A binder for this site on a bacterial cytochrome P460 family protein had to fit a surface made mostly of loops, where acidic and basic side chains lay among glycines with exposed backbone. A pair of isoleucines on the neighbouring strands offered a little nonpolar surface. Every structure and outcome here came from a model's prediction, and none from an experiment.

Target sequence: MSQLKRALPLHLAGVASLLIFASAQGADKSSPAFEGKDTLLRPQGYREWVFVGSSLGLRYPKGVEKPSSSQAKSFNNVYIDPAAFRAFSRTGQFPEGTVMVLEILSSDAKAEPGLQGEYEREFIALEAAVKDRRRFDGGWGYFSFDDGEGKLKEKATPFARASCFECHDKKAALDHVFTQFYPVLRAAQPRK

Starting binder, a helical miniprotein of 83 residues: MSPFDRKERFLERNLGRDLERSRRALLAFLYRLDQDPGGEARFRRFLERLYRRRPQAADAIEDFAEEYGRDDVLEIARAVRRS

Structure prediction before any mutation:
């Protein structure tokens, strides 16, 4: 099967190259892959990206919440595309096309004698944030790949701006990113 | 359309019938509610509708809450069941 050279010569650079180029742009190489204006293909291979950190139990409280109450929490694991991480380390700014992935897992606990603590249990959902000032008012789009039925979508449109963007705009320490929760990002910033 | 509406419809139809898919969907639903300041009120309204249509779902919700250590969910579920 000699392959690829024979099948797709020069003219694929025209129309088919645009489609192939868009697919190659959507690979794991730190460029988000969009269909049309605002439909994001689900990032793949993000576990090989830079692990930014995890948060445990970040949520709005329900009812009368007591600090001593035993509550299972979710792990929110954050990864950033490596090219964006390098640019951020150099400049202190997230470049256009930055992708951050939020991997959400349930937790479990071991409380019996011996080693005790909490640990990851099950994958729950995957979300992404993409910086793109041309596509998104406010410069960031936020996406969930949860299909509502316990599976992942292959592509998603962004959240309604008011539900996610306003919290990030008002509460995040830098460029709509909660860097205050992630020592890896704070340590990577150029000083001062 | 609210991002909750699809999840609620799926759970109303499937709690107790497709255990693996219902469990994952419920975990995702609760996560989304946890990230929403109005999430407790929405969850209570969801349970009120669910229990009215499918009273047997109350056991499923409480069993889930116990399995996943969600004491907050369990308290709300029991309160809705009693009301």
């Amino acid at each position: 099967m000699s392959q690829l050279k024979r099948a797709l010569p020069l003219h694929l650079a025209g129309v088919a190259s645009l489609l192939i180029f868009a697919s190659a742009q959507g690979a794991d190489k730190s460029s988000p892959a969009f269909e049309g204006k605002d439909t994001l293909l689900r990032p793949q291979g993000y576990r090989e990206w830079v692990f930014v950190g995890s948060s445990l139990g970040l949520r709005y409280p329900k009812g009368v919440e007591k600090p001593s109450s035993s509550q299972a929490k979710s792990f929110n694991n954050v990864y950033i595309d490596p090219a964006a991480f390098r640019a951020f380390s150099r400049t202190g700014q997230f470049p256009e096309g930055t992708v951050m992935v939020l991997e959400i897992l349930s937790s479990d606990a071991k409380a019996e004698p011996g080693l005790q603590g909490e640990y990851e249990r099950e994958f729950i959902a995957l979300e992404a944030a993409v910086k793109d000032r041309r596509r998104f008012d406010g410069g960031w789009g936020y996406f969930s790949f949860d299909d509502g039925e316990g599976k992942l979508k292959e592509k998603a449109t962004p959240f309604a701006r008011a539900s996610c963007f306003e919290c990030h705009d008002k509460k995040a320490a830098l460029d709509h990113v909660f860097t205050q929760f992630y020592p890896v990002l704070r340590a990577a910033q150029p000083r001062k | 359309m609210s991002p909750f509406d699809r999840k609620e419809r799926f759970l109303e139809r499937n709690l107790g019938r497709d255990l693996e898919r219902s469990r994952r969907a419920l975990l995702a639903f609760l996560y989304r509610l946890d990230q929403d300041p109005g999430g407790e009120a929405r969850f209570r309204r969801f349970l009120e509708r669910l229990y009215r249509r499918r009273p047997q779902a109350a056991d499923a919700i409480e069993d889930f809450a116990e399995e996943y250590g969600r004491d907050d969910v369990l308290e709300i579920a029991r309160a809705v069941r009693r009301s």

At the start, the binder's first two helices met the target loop from Asp146 to Lys151. Helix 2 continued across the target's Ile124 and Ile104 toward Arg59 and Lys62, while helix 4 reached the target's Arg121 and Glu122.

The first design put lysine in place of Arg23, phenylalanine in place of Gln35 and histidine in place of Tyr68, and predicted binding deteriorated. Binder Tyr68 had lain against target Arg121 and Glu122, hydrogen bonding to the latter, whereas the shorter histidine only grazed them. Binder Phe35 touched target Leu58 but could not keep glutamine's hydrogen bond to its backbone, and binder Lys23 found no steady partner. Lost polar contacts may explain the decline.

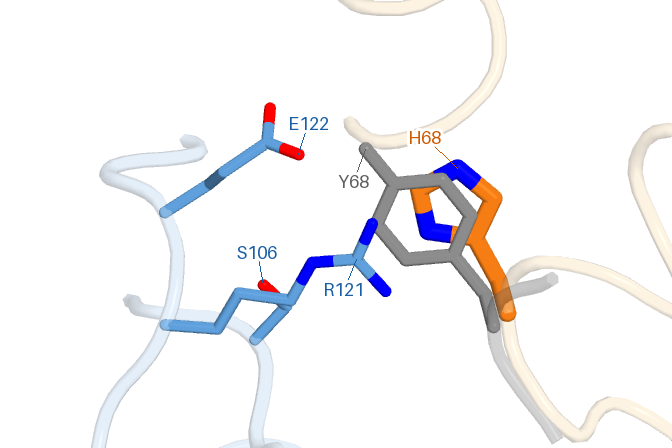
Histidine in place of binder Tyr68 near target Ser106, Arg121 and Glu122, with the old side chain gray, the new one orange and the target's residues blue. In every panel, a dashed line is a polar contact in that particular model; some don't hold up in repeat predictions, and the text doesn't count them.

With leucine in place of Phe10, phenylalanine in place of Tyr68 and glutamine in place of Asp72, the next design was predicted to be a far worse binder than the running best. It could not be placed reliably, so its contacts were unknown. The changes removed the binder ring resting against target Glu149, the hydroxyl available to target Glu122 and the charge paired with target Arg59. Any of these could have mattered.

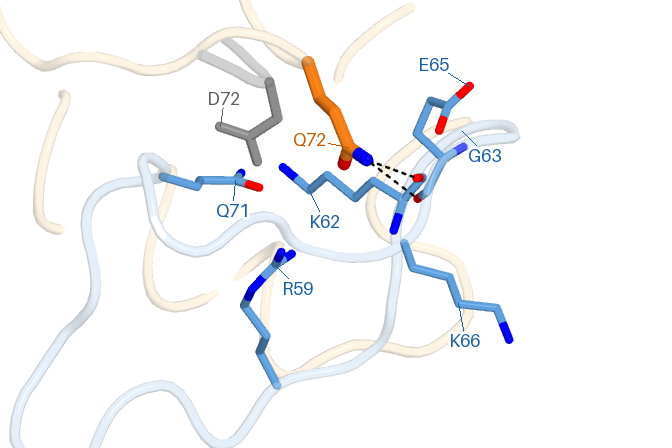
Glutamine in place of binder Asp72, with target Arg59, Lys62 and Gln71.

Under serine in place of Arg24, leucine in place of Gln35 and phenylalanine in place of Asp36, computed affinity moved downward. Binder Ser24 still touched target Gly150, and binder Phe36 reached target Phe165, but leucine gave up the hydrogen bond to the backbone of target Leu58. Binder Arg6 and Tyr31 also lost their hydrogen bonds to target Asp147 and Asn76. The new aromatic contact apparently did not compensate.

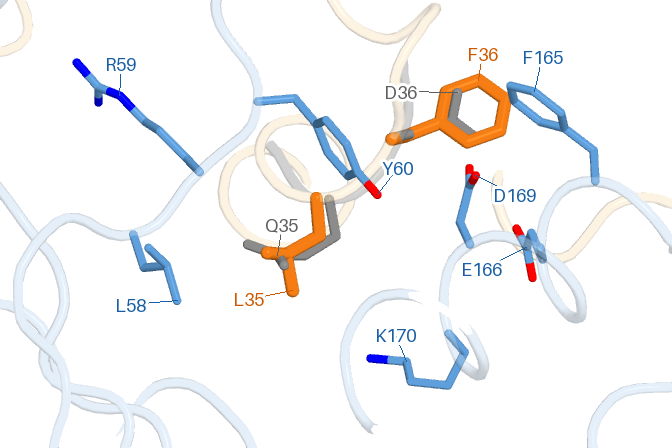
Leucine in place of binder Gln35 and phenylalanine in place of Asp36, with target Leu58, Tyr60 and Phe165.

When tyrosine in place of Phe10, phenylalanine in place of Gln35 and glutamine in place of Glu40 were applied, predicted binding went down sharply. No dependable complex emerged. Binder Glu40 had sat against target Lys62, where a negative charge was plausibly useful, and the new hydroxyl at binder position 10 may have fitted poorly beside target Glu149.

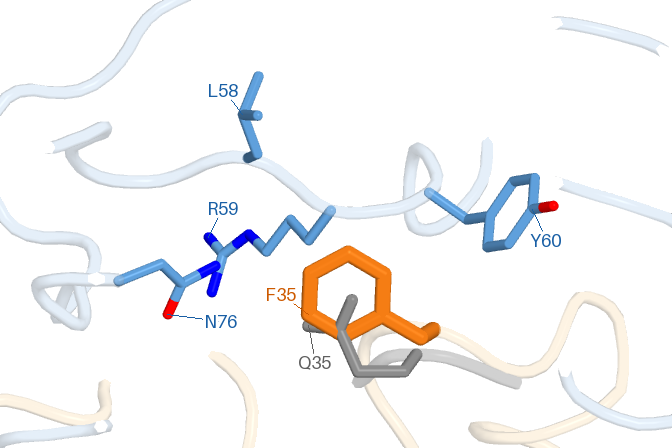
Phenylalanine in place of binder Gln35, with target Leu58, Arg59, Tyr60 and Asn76.

The complex bearing phenylalanine in place of Arg21, glutamate in place of Gln35 and lysine in place of Tyr68 was likely far looser than with the running best. Its arrangement was too uncertain to read. Phenylalanine could not reproduce binder Arg21's salt bridge with target Glu149, and lysine brought a positive charge to a position beside target Arg121. Both were possible causes.

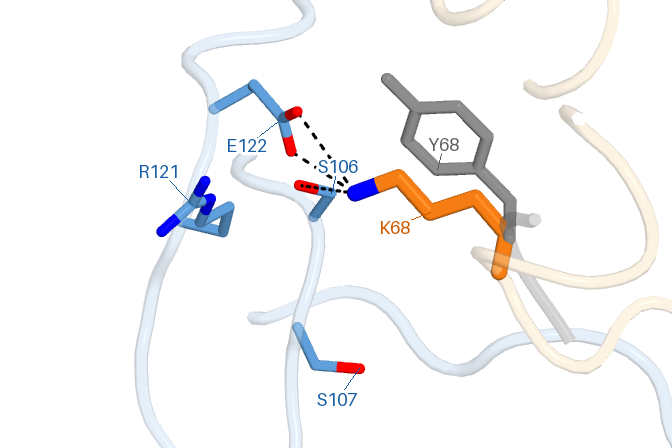
Lysine in place of binder Tyr68, with target Ser106, Arg121 and Glu122.

For the design with serine in place of Lys7, glutamine in place of Arg32 and asparagine in place of Tyr68, binding probably persisted about unchanged in the model. The binder lost its salt bridges from position 7 to target Asp146 and from position 32 to target Glu127, although Gln32 made a hydrogen bond there. Binder Asn68 only brushed target Arg121. Meanwhile binder Arg21 gained a hydrogen bond to the backbone of target Glu149, and binder Leu27 met target Glu122, perhaps offsetting the losses. The starting design stayed the running best.

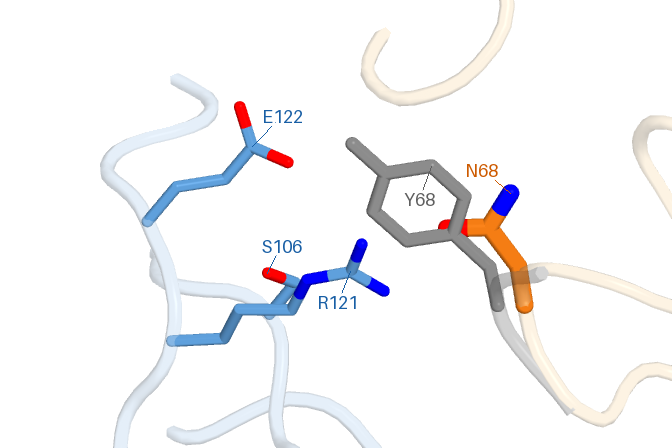
Asparagine in place of binder Tyr68, with target Ser106, Arg121 and Glu122.

Glutamate in place of Arg23, leucine in place of Gly39 and glycine in place of Asp72 gave a far worse predicted binder than the running best. The model settled on no trustworthy placement. Glycine removed the carboxylate paired with target Arg59 and may have destabilized binder helix 5. Binder position 23 also turned negative near target Glu122, and position 39 gained bulk near target Lys62, so the cause remained open.

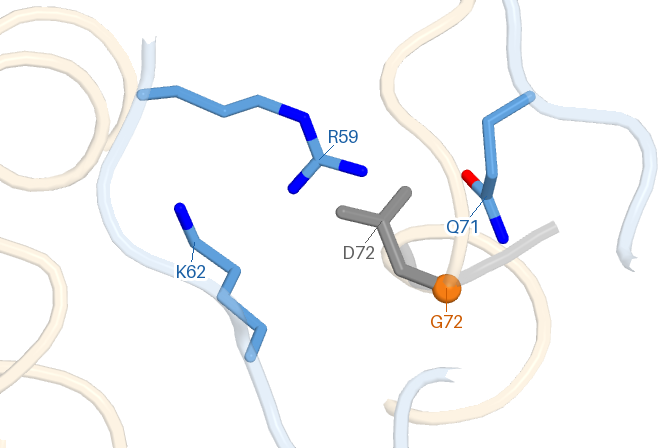
Glycine in place of binder Asp72, laid onto the earlier design's pose, with target Arg59, Lys62 and Gln71.

Under glutamate in place of Asp36, methionine in place of Glu67 and lysine in place of Arg70, modelled affinity hardly moved. Binder Met67 lost the salt bridge with target Arg121 but kept the hydrogen bond made through its own backbone, suggesting that the charge was dispensable here. Binder Lys70 avoided arginine's close approach to the like charges of target Arg59 and Lys62, and binder Asp72 switched its salt bridge from the former to the latter. Binder Glu36 stayed peripheral. None of these changes was kept.

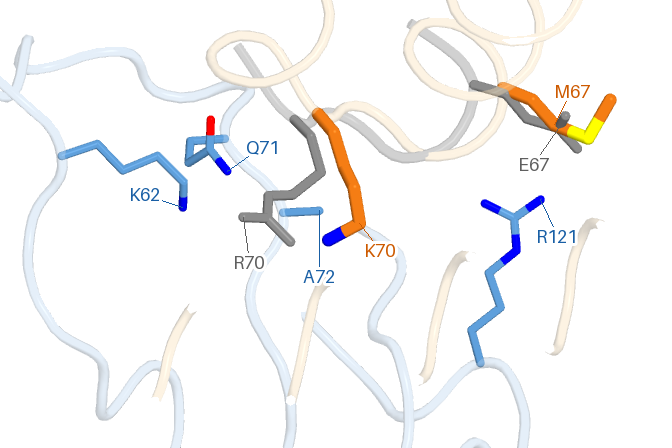
Lysine in place of binder Arg70 and methionine in place of Glu67, with target Lys62, Gln71, Ala72 and Arg121.

With lysine in place of Arg6, isoleucine in place of Ala60 and asparagine in place of Tyr68, predicted binding went up. Binder Lys6 kept the hydrogen bond to the backbone of target Asp147 and lay against Glu149 without the former salt bridge. This time binder Asn68 hydrogen bonded to target Arg121, a suitable partner for an amide oxygen, and the extra contacts of binder Arg21 and Leu27 returned. Binder Ile60 had no steady target contact. Since asparagine had also appeared in a level design, it could not take sole credit. All three changes entered the new running best.

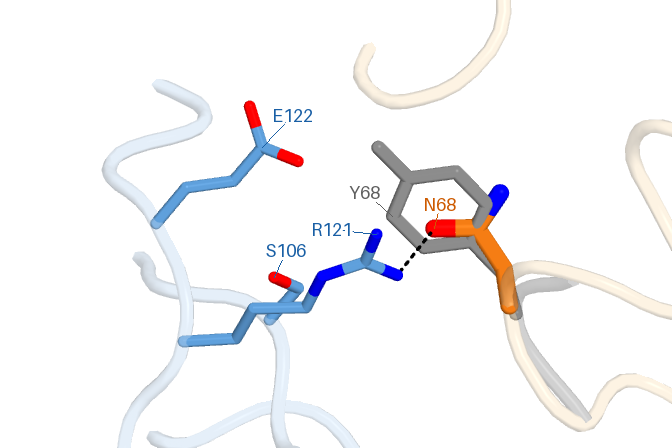
Asparagine in place of binder Tyr68, with target Ser106, Arg121 and Glu122.

The complex with histidine in place of Arg24, glutamate in place of Tyr31 and tyrosine in place of Asp36 was expected to be far looser than with the running best. No credible binding geometry was found. Binder Arg24 had been hydrogen bonding to the backbone of target Gly150, which histidine might not reach. Binder Tyr31 had covered target Ser74, Asn76 and Ile104, and a carboxylate beside that isoleucine and near target Glu127 seemed a poor match.

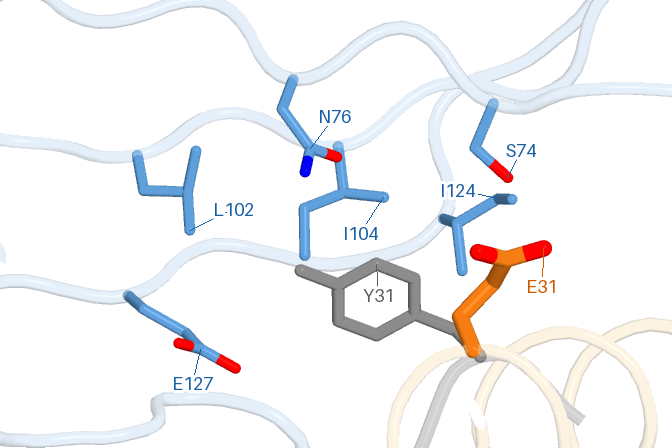
Glutamate in place of binder Tyr31, with target Ser74, Asn76, Ile104 and Glu127.

For the design with leucine in place of Pro3, serine in place of Lys7 and leucine in place of Tyr31, predicted binding improved. Binder Leu3 lay against target Asp147 and Gly148, where proline had made no steady contact, and binder Ser7 traded the salt bridge with target Asp146 for a hydrogen bond to the Gly148 backbone. Binder Leu31 gave up the hydrogen bond to target Asn76 and nestled against Ile104 and Ile124, a natural setting for an aliphatic side chain.

The binder also shifted. Its Arg32 moved from target Glu127 to Asp146, and its Asp34 lost a backbone hydrogen bond with target Tyr60. A closer fit to the acidic loop may have driven the gain. This design became the running best.

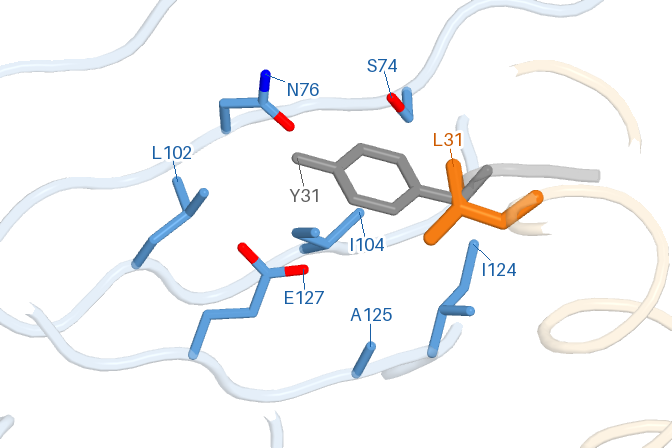
Leucine in place of binder Tyr31, with target Asn76, Ile104 and Ile124.

Tyrosine in place of Leu31, glutamate in place of Arg32 and aspartate in place of Glu67 made a worse predicted binder than the running best. Binder Tyr31 regained target Asn76 but left Ile124. Binder Glu32 lost the salt bridge with target Asp146 and sat near Glu127, where repulsion was plausible. Binder Asp67 held target Arg121 through its backbone, without a salt bridge. The binder shifted again, and its Leu3 and Ser7 lost hold of target Gly148.

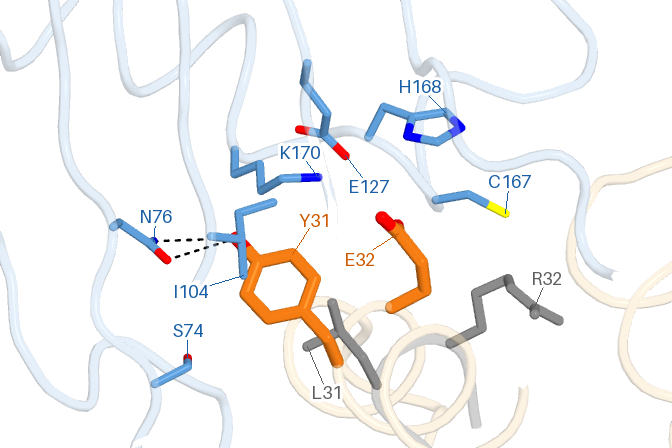
Tyrosine in place of binder Leu31 and glutamate in place of Arg32, with target Asn76, Ile104 and Glu127.

Under tyrosine in place of Leu27, serine in place of Ala28 and aspartate in place of Glu67, computed affinity moved upward. Binder Tyr27 left target Glu122 and spread across Ser74, Ser106 and Ile124, a mixed surface suited to a ring with a polar tip. Binder Ser28 hydrogen bonded to target Asp146, which alanine had only skimmed. Binder Asp67 again traded the salt bridge with target Arg121 for a backbone hydrogen bond, and binder Leu31 drew away from target Ile104. The helix 2 changes offered the likelier explanation, though neither was tested alone. All three were carried into the running best.

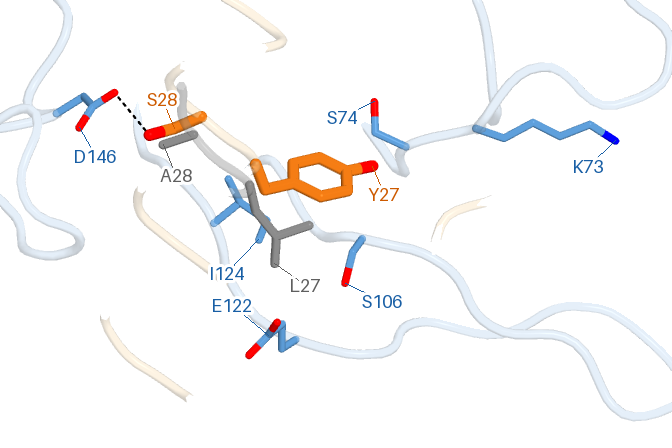
Tyrosine in place of binder Leu27 and serine in place of Ala28, with target Ser74, Ser106, Ile124 and Asp146.

When glutamine in place of Ser7, leucine in place of Tyr27 and tyrosine in place of Leu31 were applied, modelled binding fell steeply. Binder Gln7 hydrogen bonded to target Asp146 instead of the Gly148 backbone, and binder Leu3 lost Gly148. Binder Leu27 returned to target Glu122 and Ile124, while Tyr31 took over target Ser74 and touched Ile104. The longer side chain at position 7 may have disturbed the fit to the loop, but the contacts did not fully explain so large a drop.

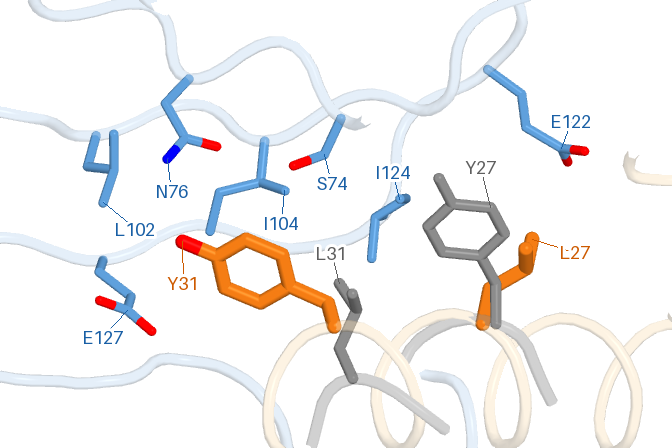
Leucine in place of binder Tyr27 and tyrosine in place of Leu31, with target Ser74, Ile104, Glu122 and Ile124.

The complex carrying histidine in place of Ser7, alanine in place of Arg24 and phenylalanine in place of Asp67 was predicted to be far looser than with the running best. Like glutamine, binder His7 bonded to target Asp146 rather than the Gly148 backbone. Binder Ala24 could not donate arginine's hydrogen bond to target Gly150, and binder Lys6 lost target Asp147 and Glu149. Binder Phe67 added contact with target Arg121, apparently too little to offset the weakened hold on the loop.

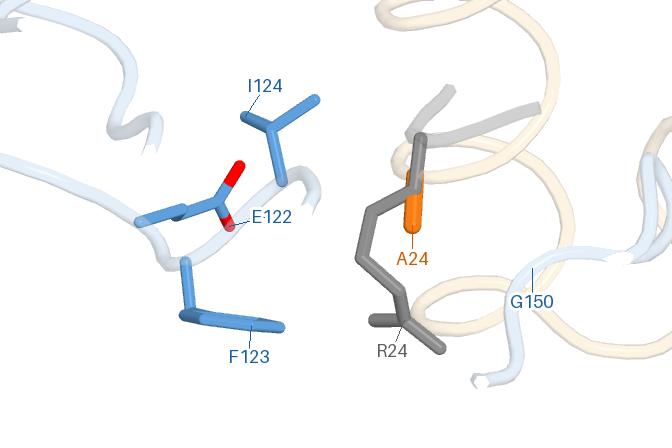
Alanine in place of binder Arg24, with target Glu122, Ile124 and Gly150.

For the design with tryptophan in place of Phe10, histidine in place of Arg21 and asparagine in place of Arg24, predicted binding deteriorated greatly. The model could not position it with any certainty. Both binder arginines had donated hydrogen bonds to the target backbone, at Glu149 and Gly150, and Arg21 had also paired with the Glu149 carboxylate. Their shorter replacements probably lacked the reach and charge, while tryptophan may have crowded target Glu149.

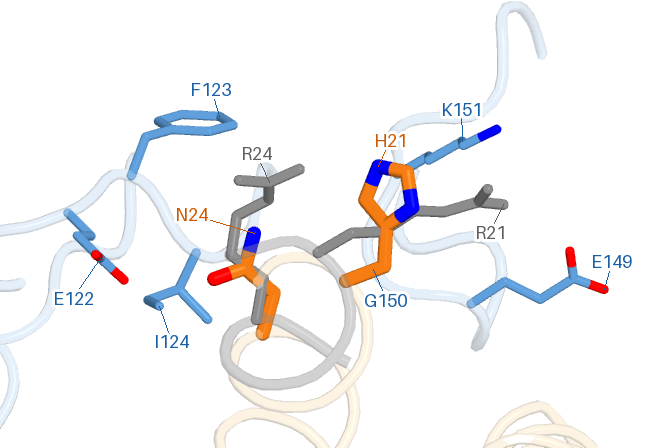
Histidine in place of binder Arg21 and asparagine in place of Arg24, with target Glu149, Gly150 and Lys151.

The best design overall carried Leu3, Lys6, Ser7, Tyr27, Ser28, Leu31, Ile60, Asp67 and Asn68. It was predicted to bind far better than the start, with a confidently modelled interface.

Final binder sequence: MSLFDKSERFLERNLGRDLERSRRALYSFLLRLDQDPGGEARFRRFLERLYRRRPQAADIIEDFAEDNGRDDVLEIARAVRRS

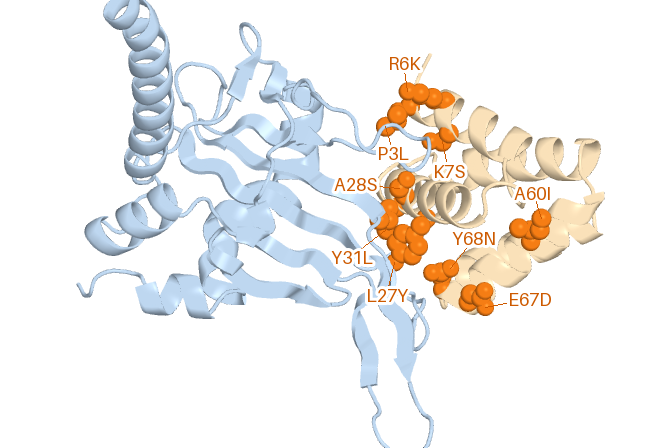
The whole final complex, with the target pale blue, the binder pale orange and the side chains that differ from the start as orange spheres.

Because changes always came in groups, the preferences at single positions remained inferences. Above all, the predictions favored a binder that engaged the target loop from Asp146 to Lys151, especially its backbone. Binder Lys6, Ser7, Arg21 and Arg24 hydrogen bonded to the main chain of target Asp147, Gly148, Glu149 and Gly150, respectively. Binder Leu3 and Phe10 lay against the loop, while Ser28 and Arg32 met target Asp146. Every design that replaced Phe10, Arg21 or Arg24 fared worse.

Elsewhere, the predictions favored tyrosine at binder position 27 over target Ser74, Ser106 and Ile124, with leucine at 31, although that leucine ended up only lightly engaged. Near target Arg121, they favored a small amide at binder position 68 and did not require a salt bridge from 67. An acidic binder residue, Asp34 in the final design, answered target Arg59 and Lys62. They weighed against glutamine or histidine in place of Ser7, glutamate at binder position 31 or 32, and a return to tyrosine at 31. Replacing binder Gln35 or Asp72 also accompanied only poorer designs, though neither was a steady contact in the final complex.